Mutations in a helical minibinder against a Sphingobacteriaceae metallo-peptidase

A phenylalanine in a loop of the target, a zinc-binding metallo-peptidase from Sphingobacteriaceae, lay against two of the three helices of a 63-residue minibinder. All structures and outcomes described here were computed, and none was measured.

Target sequence: MKNLKYLIFFLTISVISLGCKKEAELEPSDIEVQYKLPQGNHDYDPILVALNNKYGTFFLYKFNAVDFGATPVYSTSNFGNNYTVDIADEAYVGKVLSFVQKNWLSYYSDSFLKTNLPFKVLLGQNLRSKASATTTYTVLSSYNQMTLNNFSASFDTMTDAQKKTYVNNLHVEFFNFINNRGKLDIPAEFLTITNYTQTGVTATNFYTYGYVSYVVSLQDNRPTRDFLSYIALITSKTKVELDATILKSSNDTAGLVKKKYDIIINYYKTKYNIDLQAIGNAGVI

Starting binder: SIQEMWQVISQMEDSSVRRRLMELLDQVEVLMRSPDVGTKETKQKILNLLKEMDEIEDKHKAQ

Predicted complex (target, then binder):
Amino acid sequence: MKNLKYLIFFLTISVISLGCKKEAELEPSDIEVQYKLPQGNHDYDPILVALNNKYGTFFLYKFNAVDFGATPVYSTSNFGNNYTVDIADEAYVGKVLSFVQKNWLSYYSDSFLKTNLPFKVLLGQNLRSKASATTTYTVLSSYNQMTLNNFSASFDTMTDAQKKTYVNNLHVEFFNFINNRGKLDIPAEFLTITNYTQTGVTATNFYTYGYVSYVVSLQDNRPTRDFLSYIALITSKTKVELDATILKSSNDTAGLVKKKYDIIINYYKTKYNIDLQAIGNAGVI
Amino acid sequence: SIQEMWQVISQMEDSSVRRRLMELLDQVEVLMRSPDVGTKETKQKILNLLKEMDEIEDKHKAQ
Repeated sequence: MKNLKYLIFFLTISVISLGCKKEAELEPSDIEVQYKLPQGNHDYDPILVALNNKYGTFFLYKFNAVDFGATPVYSTSNFGNNYTVDIADEAYVGKVLSFVQKNWLSYYSDSFLKTNLPFKVLLGQNLRSKASATTTYTVLSSYNQMTLNNFSASFDTMTDAQKKTYVNNLHVEFFNFINNRGKLDIPAEFLTITNYTQTGVTATNFYTYGYVSYVVSLQDNRPTRDFLSYIALITSKTKVELDATILKSSNDTAGLVKKKYDIIINYYKTKYNIDLQAIGNAGVI
Repeated sequence: SIQEMWQVISQMEDSSVRRRLMELLDQVEVLMRSPDVGTKETKQKILNLLKEMDEIEDKHKAQ
């Protein structure tokens, strides 16, 4: 599984076999495929250079549709067909970058970020569905990038609740991205608590088996989805809110939710020095 | 698939090799998504990038 050499070989064959499209020999494109930092002369550009030097990640406020994943010819990817984004308003990059650094990056160790940040982070505005322009997103990710919305005047109109939702979505999408790269670290002990072949799981009894979402118990990849559902709650809710809901003993009658919660919290603190509940406890700043 | 290549590369422990392969794979992906992908010149650019990736992999595996 695996072998990069075979994947390179198959892609090479695919490129050689590209269709008999009319030869476009008239004018070759001068596609500039390497990113150059800094992209401009703004006060925040040195911060983006420093992030690249430290983590190897390109934080880009100027980018093309191809960077986002628009694919005109040979892609089976739905990303660029389903979504679109505009580049940032350069006047707002500094403000929103500061917000993103404080409320997202600051919660993870440097070694965790060095390993897990995407190759590129796109700083954009009007991140939206192509099918419905009124369907907007705070963050989306593809195989090599995360795209962040609201690098524009729209940031100034966001309420505290909207900013909290933005931050919650950013943490969740980061873990979704890590999972999509095959790098999600699920504690082995977590996987021993819930029997993922259990029959008879219902909308009224799923807590007794250690699920926090009934829908998750119906999914083919339910062990991974179960872990991610815990991450989503831990990073979006305060400990007080969790104690009153999923961790309340009258709800968690078998004690399995609390056991799984403690496994996750202790594992990430011990292995990565990441306090996941601090994320859920924080107000946006 | 390109998705599988990103997954395999992201798990490599050597950070300099990993980052170089990511740079090359991103360039391949950008060119493959280009409207010019059917041109002889763009195909040759992609093939040259894939050859460089193959050479890096060979060198890494020999260690």

That phenylalanine was the target's F119, contacted by binder residues W6, M22, E23 and D26. Each round was compared with the baseline, the best design up to that point. Mutated positions belong to the binder throughout.

Round 1. Q3→P + R33→K made the modelled interaction stronger. In helix 2, K33 kept the arginine's packing on target V66 and T71, but its hydrogen bond went to Y143 instead of T71. P3 still touched Y143, near the start of helix 1, where proline is easily accommodated. Helix 1 lost hydrogen bonds to the backbone of target N180 and G182. Neither mutation could be credited alone, and both entered the baseline.

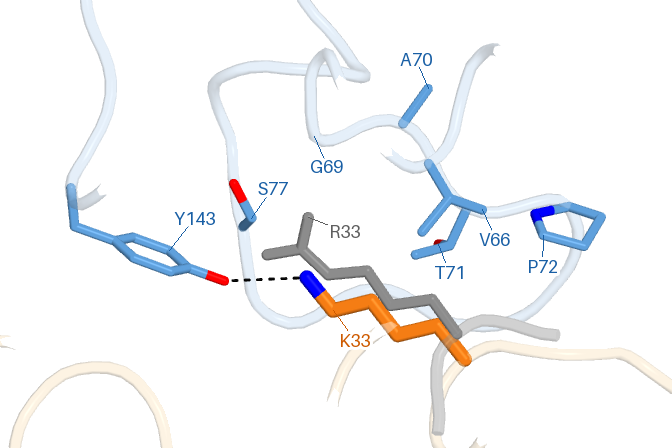
R33→K with target V66, T71 and Y143, showing the old side chain in gray, the new one in orange and target residues in blue. Only one of the repeated predictions is pictured each time, with dashes for its possible hydrogen bonds; the text counts only contacts that most of the models share.

Round 2. E29→R + K33→H gave a large predicted loss and was discarded. The variant could not be placed reliably on the target. Both original helix 2 residues had hydrogen-bonded to target Y143, so reversing one charge while shortening the other side chain may have disrupted that arrangement.

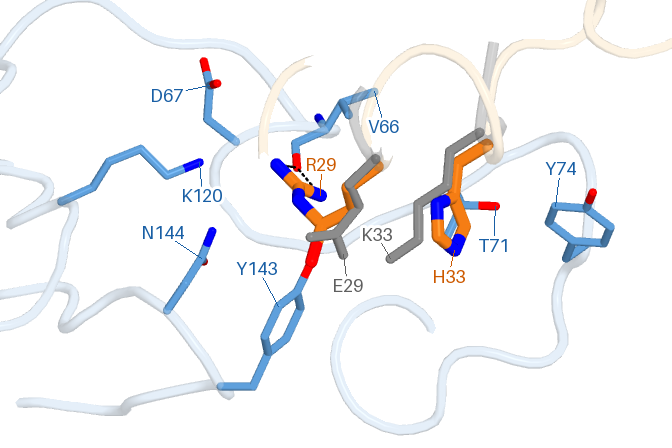
E29→R + K33→H with target V66, T71, Y143 and N144.

Round 3. Q7→G + L47→F was inferior by the score and was dropped. Glycine nearly abolished the contact of position 7 with target R181 and may have destabilized helix 1. In helix 3, F47 added target T12 and L26 to the leucine's partners, V15 and I16. The extra packing did not rescue the pair.

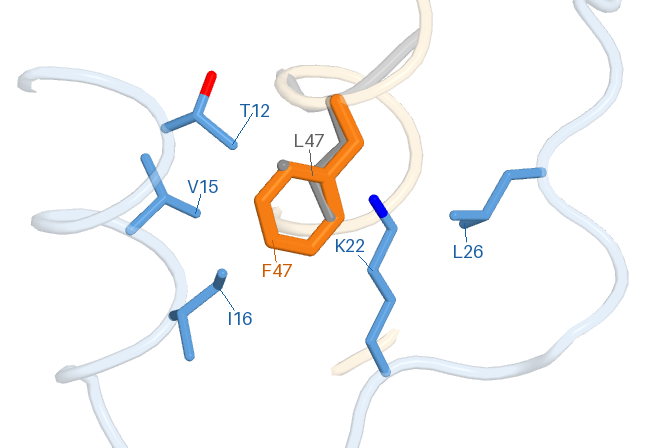
L47→F with target T12, V15, I16 and L26.

Round 4. E57→Q left the score essentially unchanged, and the baseline stood. The neutral amide in helix 3 still packed against target L4 but no longer against K5, suggesting that this lysine contact contributed little.

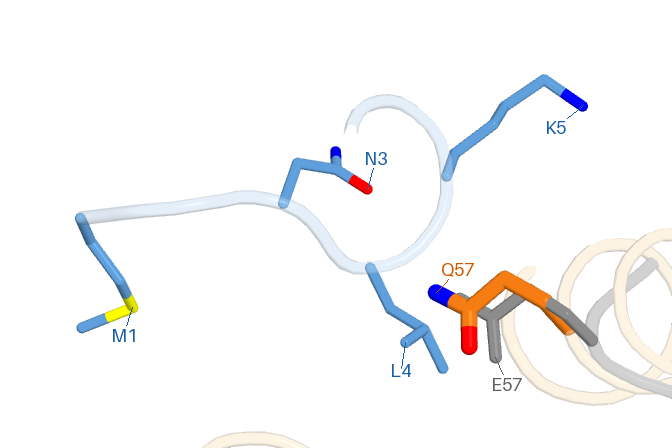
E57→Q with target L4 and K5.

Round 5. With K33→F, the modelled interaction became weaker, so lysine stayed. The ring lay against target A70 and T71, giving up the V66 contact and the hydrogen bond to Y143. Since both arginine and lysine had donated a hydrogen bond here, the position appeared to suit a long, flexible donor.

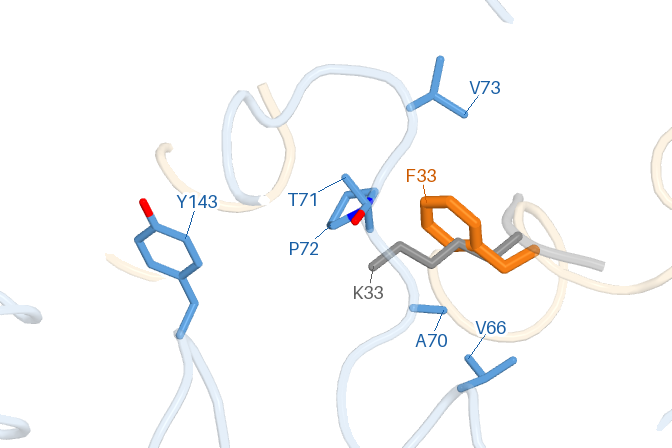
K33→F with target V66, A70, T71 and Y143.

Round 6. L50→E was expected to hurt binding and was rejected. The glutamate in helix 3 kept contact with target L11 and T12 and added hydrogen bonds to the side chain and backbone of T12. These probably failed to repay the cost of stripping water from a charge against a largely nonpolar helix. Binder L47 also lost contact with target I16.

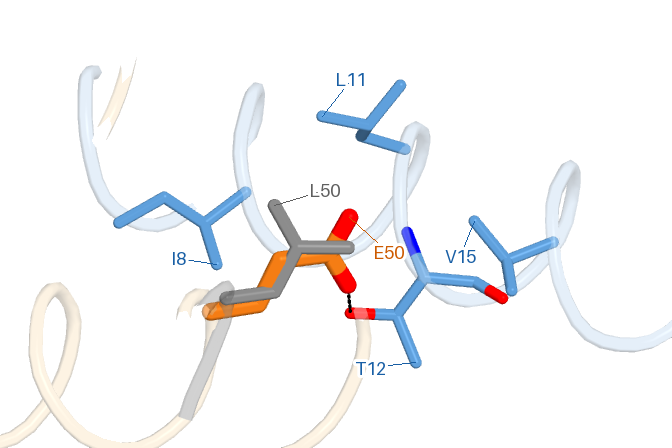
L50→E with target I8, L11, T12 and V15.

Round 7. I2→D + R18→Q proved far inferior by the score and was set aside. No dependable binding arrangement emerged. R18 in helix 2 had hydrogen-bonded to the backbone of target K114, which the shorter glutamine might not reach. I2 in helix 1 had only grazed target L11 and Y143. The cause could not be assigned to either mutation.

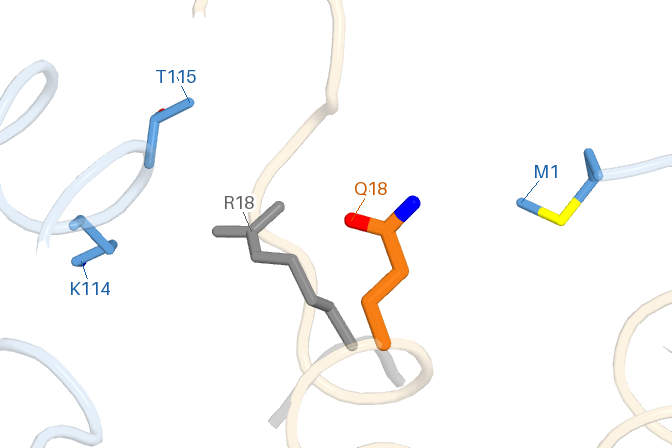
R18→Q, laid onto the baseline's pose, with target K114 and T115.

Round 8. For E23→D, the predicted loss was large, and glutamate was retained. E23 in helix 2 had rested against target F119, whereas the variant had no reliable position on the target. Aspartate has the same charge but one fewer methylene, so lost reach or its poorer helix propensity may have been responsible.

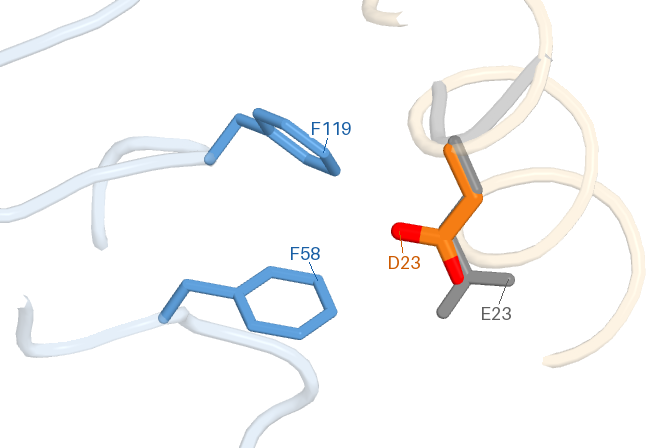
E23→D, laid onto the baseline's pose, with target F58 and F119.

Round 9. Q11→Y + M22→V made the modelled interaction much weaker and was not kept. The binder's placement became uncertain. Q11 in helix 1 had hydrogen-bonded to the backbone of target R181, and M22 in helix 2 had packed against F119. A bulky ring could have upset the first contact, and a short, branched valine the second.

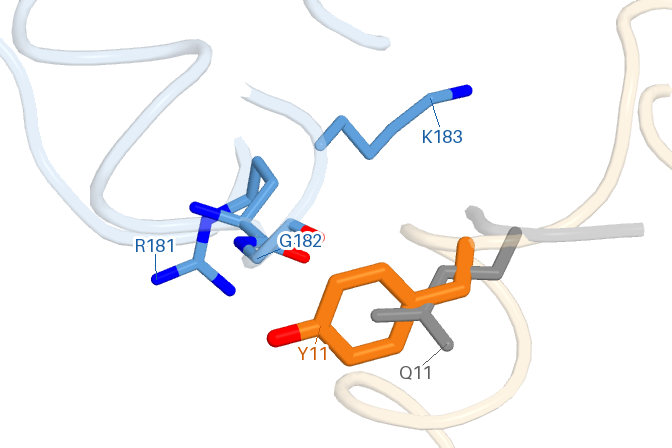
Q11→Y, laid onto the baseline's pose, with target R181, G182 and K183.

Round 10. D26→N produced a predicted gain and joined the baseline. In helix 2, the aspartate had formed a salt bridge with target K120 but also sat near the negative D67. Asparagine hydrogen-bonded to K120 and preserved both the bond to Y35 and the packing on Y35 and F119. Relief of charge repulsion plausibly outweighed the lost salt bridge. Binder Q11 and E29 also gained hydrogen bonds, to the target G182 backbone and to N144, respectively.

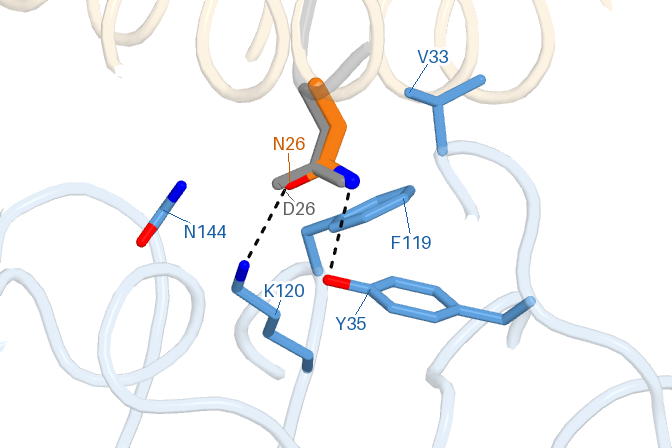
D26→N with target Y35, F119 and K120.

Round 11. R18→E + D54→E was expected to hurt binding, and neither mutation was adopted. E18 exchanged the hydrogen bond to the target K114 backbone for a salt bridge with K183. In helix 3, E54 touched target K5 and I8 but lost the aspartate's salt bridge to K5. The new charge pair apparently did not compensate for the interactions surrendered.

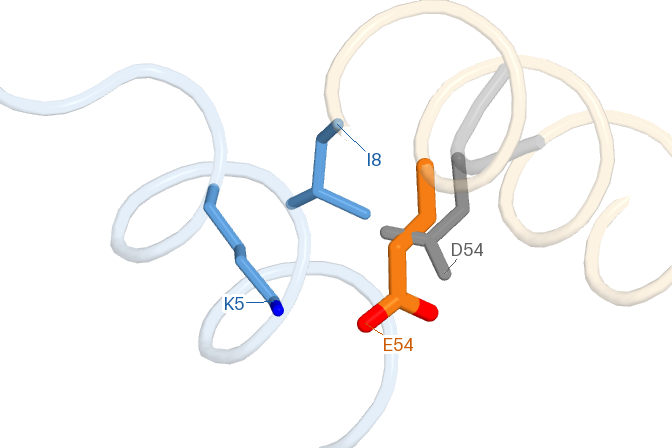
D54→E with target K5 and I8.

Round 12. R19→P + V30→I scored about level with the baseline, which remained in place. Proline lost the arginine's contact with target G56 and its hydrogen bond to the N52 backbone. Further along helix 2, I30 met the same target valines as before, V33 and V66. Either both effects were small or they cancelled.

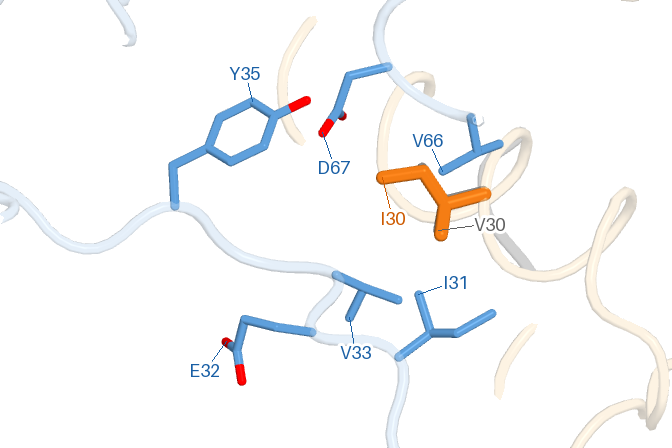
V30→I with target V33 and V66.

Round 13. V30→I + E57→D was superior by the score, and both mutations were carried forward. I30 again lay against target V33 and V66, where its extra carbon may have improved the nonpolar fit. D57 kept target L4 and lost K5, as Q57 had. No new contact explained the gain, and neither mutation was tested alone.

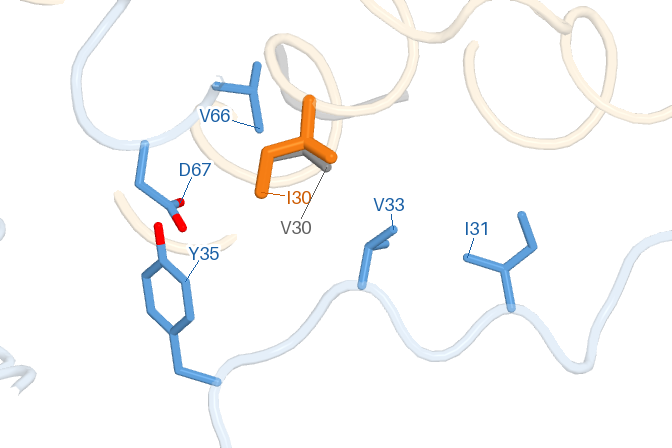
V30→I with target V33, Y35 and V66.

Round 14. R19→L + E23→K strengthened the modelled interaction, giving a new baseline. L19 kept target G56 and added F119, while K23 kept F119 and added F58. The leucine and the long hydrocarbon stem of the lysine probably covered this aromatic patch more fully. This was consistent with a need for length at position 23, although the two contributions were not separated.

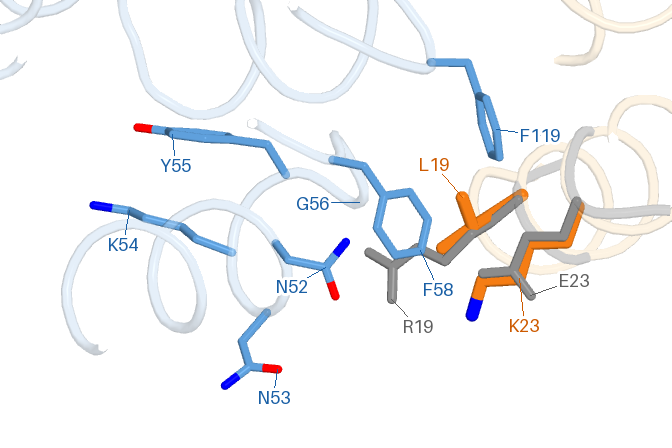
R19→L + E23→K with target G56, F58 and F119.

Round 15. E29→D + V37→P resulted in a predicted loss and was not retained. The shorter D29 still hydrogen-bonded to target Y143 but no longer to N144, and binder K33 lost contact with target V66. P37, in the loop after helix 2, packed against target L18 and Y74, where valine had only brushed L18. The losses in helix 2 may have outweighed this and other added contacts.

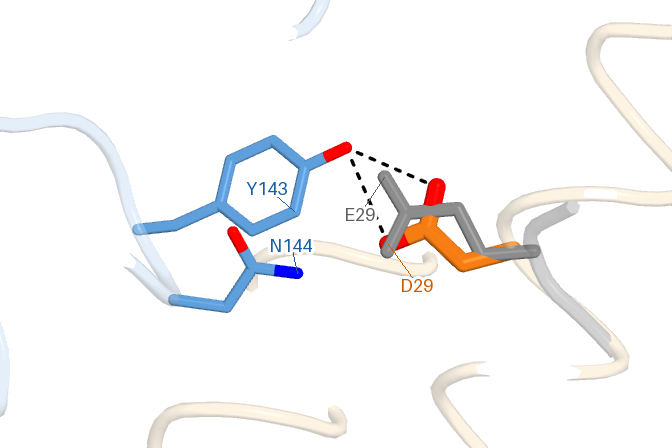
E29→D with target Y143 and N144.

Round 16. I46→M + N48→D made no appreciable difference to the score, so the baseline was unchanged. In helix 3, methionine packed against target V15 as isoleucine had, and position 48 had no stable target contact in either form. Both positions appeared tolerant of these replacements.

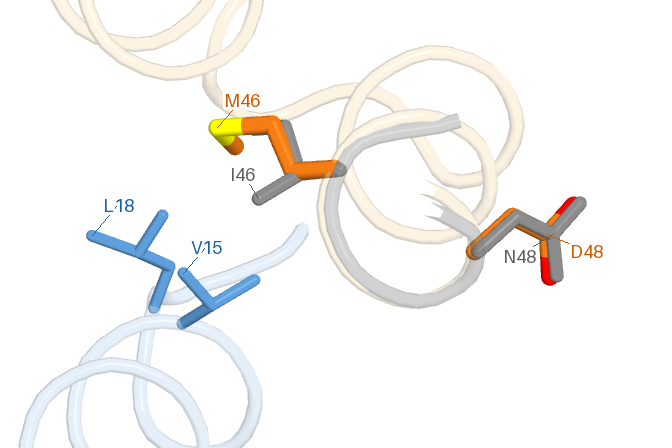
I46→M + N48→D with target V15 and L18.

The best design came from round 14 and carried Q3→P + R19→L + E23→K + D26→N + V30→I + R33→K + E57→D. It was far superior to the start by the score, and its interface was predicted with confidence.

Final binder: SIPEMWQVISQMEDSSVRLRLMKLLNQVEILMKSPDVGTKETKQKILNLLKEMDEIDDKHKAQ

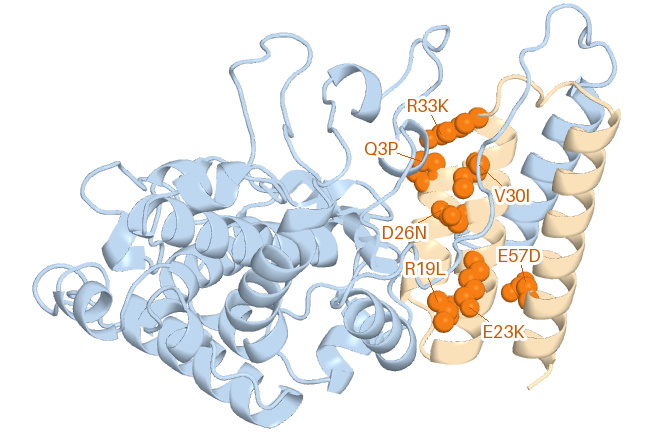
The final complex, with the target in pale blue, the binder in pale orange and side chains that differ from the start as orange spheres.

Overall, the predictions favored covering target F119 and F58 with nonpolar surface, supplied by binder W6, L19, M22 and a long side chain at position 23. Beside this patch, they favored a neutral amide at position 26, which bonded to target Y35 and K120 without repelling D67. Around target Y143 and N144, the preferred partners were long polar side chains, E29 and K33.

The favored design also set aliphatic I30 against target V33 and V66, and M5, I46, L47 and L50 against the target's nonpolar helix from L4 to I16. At the edges, binder D54 and D58 paired with target K5, while Q11 and R18 bonded to the target backbone.

The clearest changes to avoid, each a predicted loss on its own, were aspartate at position 23, phenylalanine at 33 and glutamate at 50. Evidence from paired mutations also argued, less firmly, against shortening residues 18, 22 or 29. Added hydrogen bonds or salt bridges did not by themselves ensure stronger predicted binding.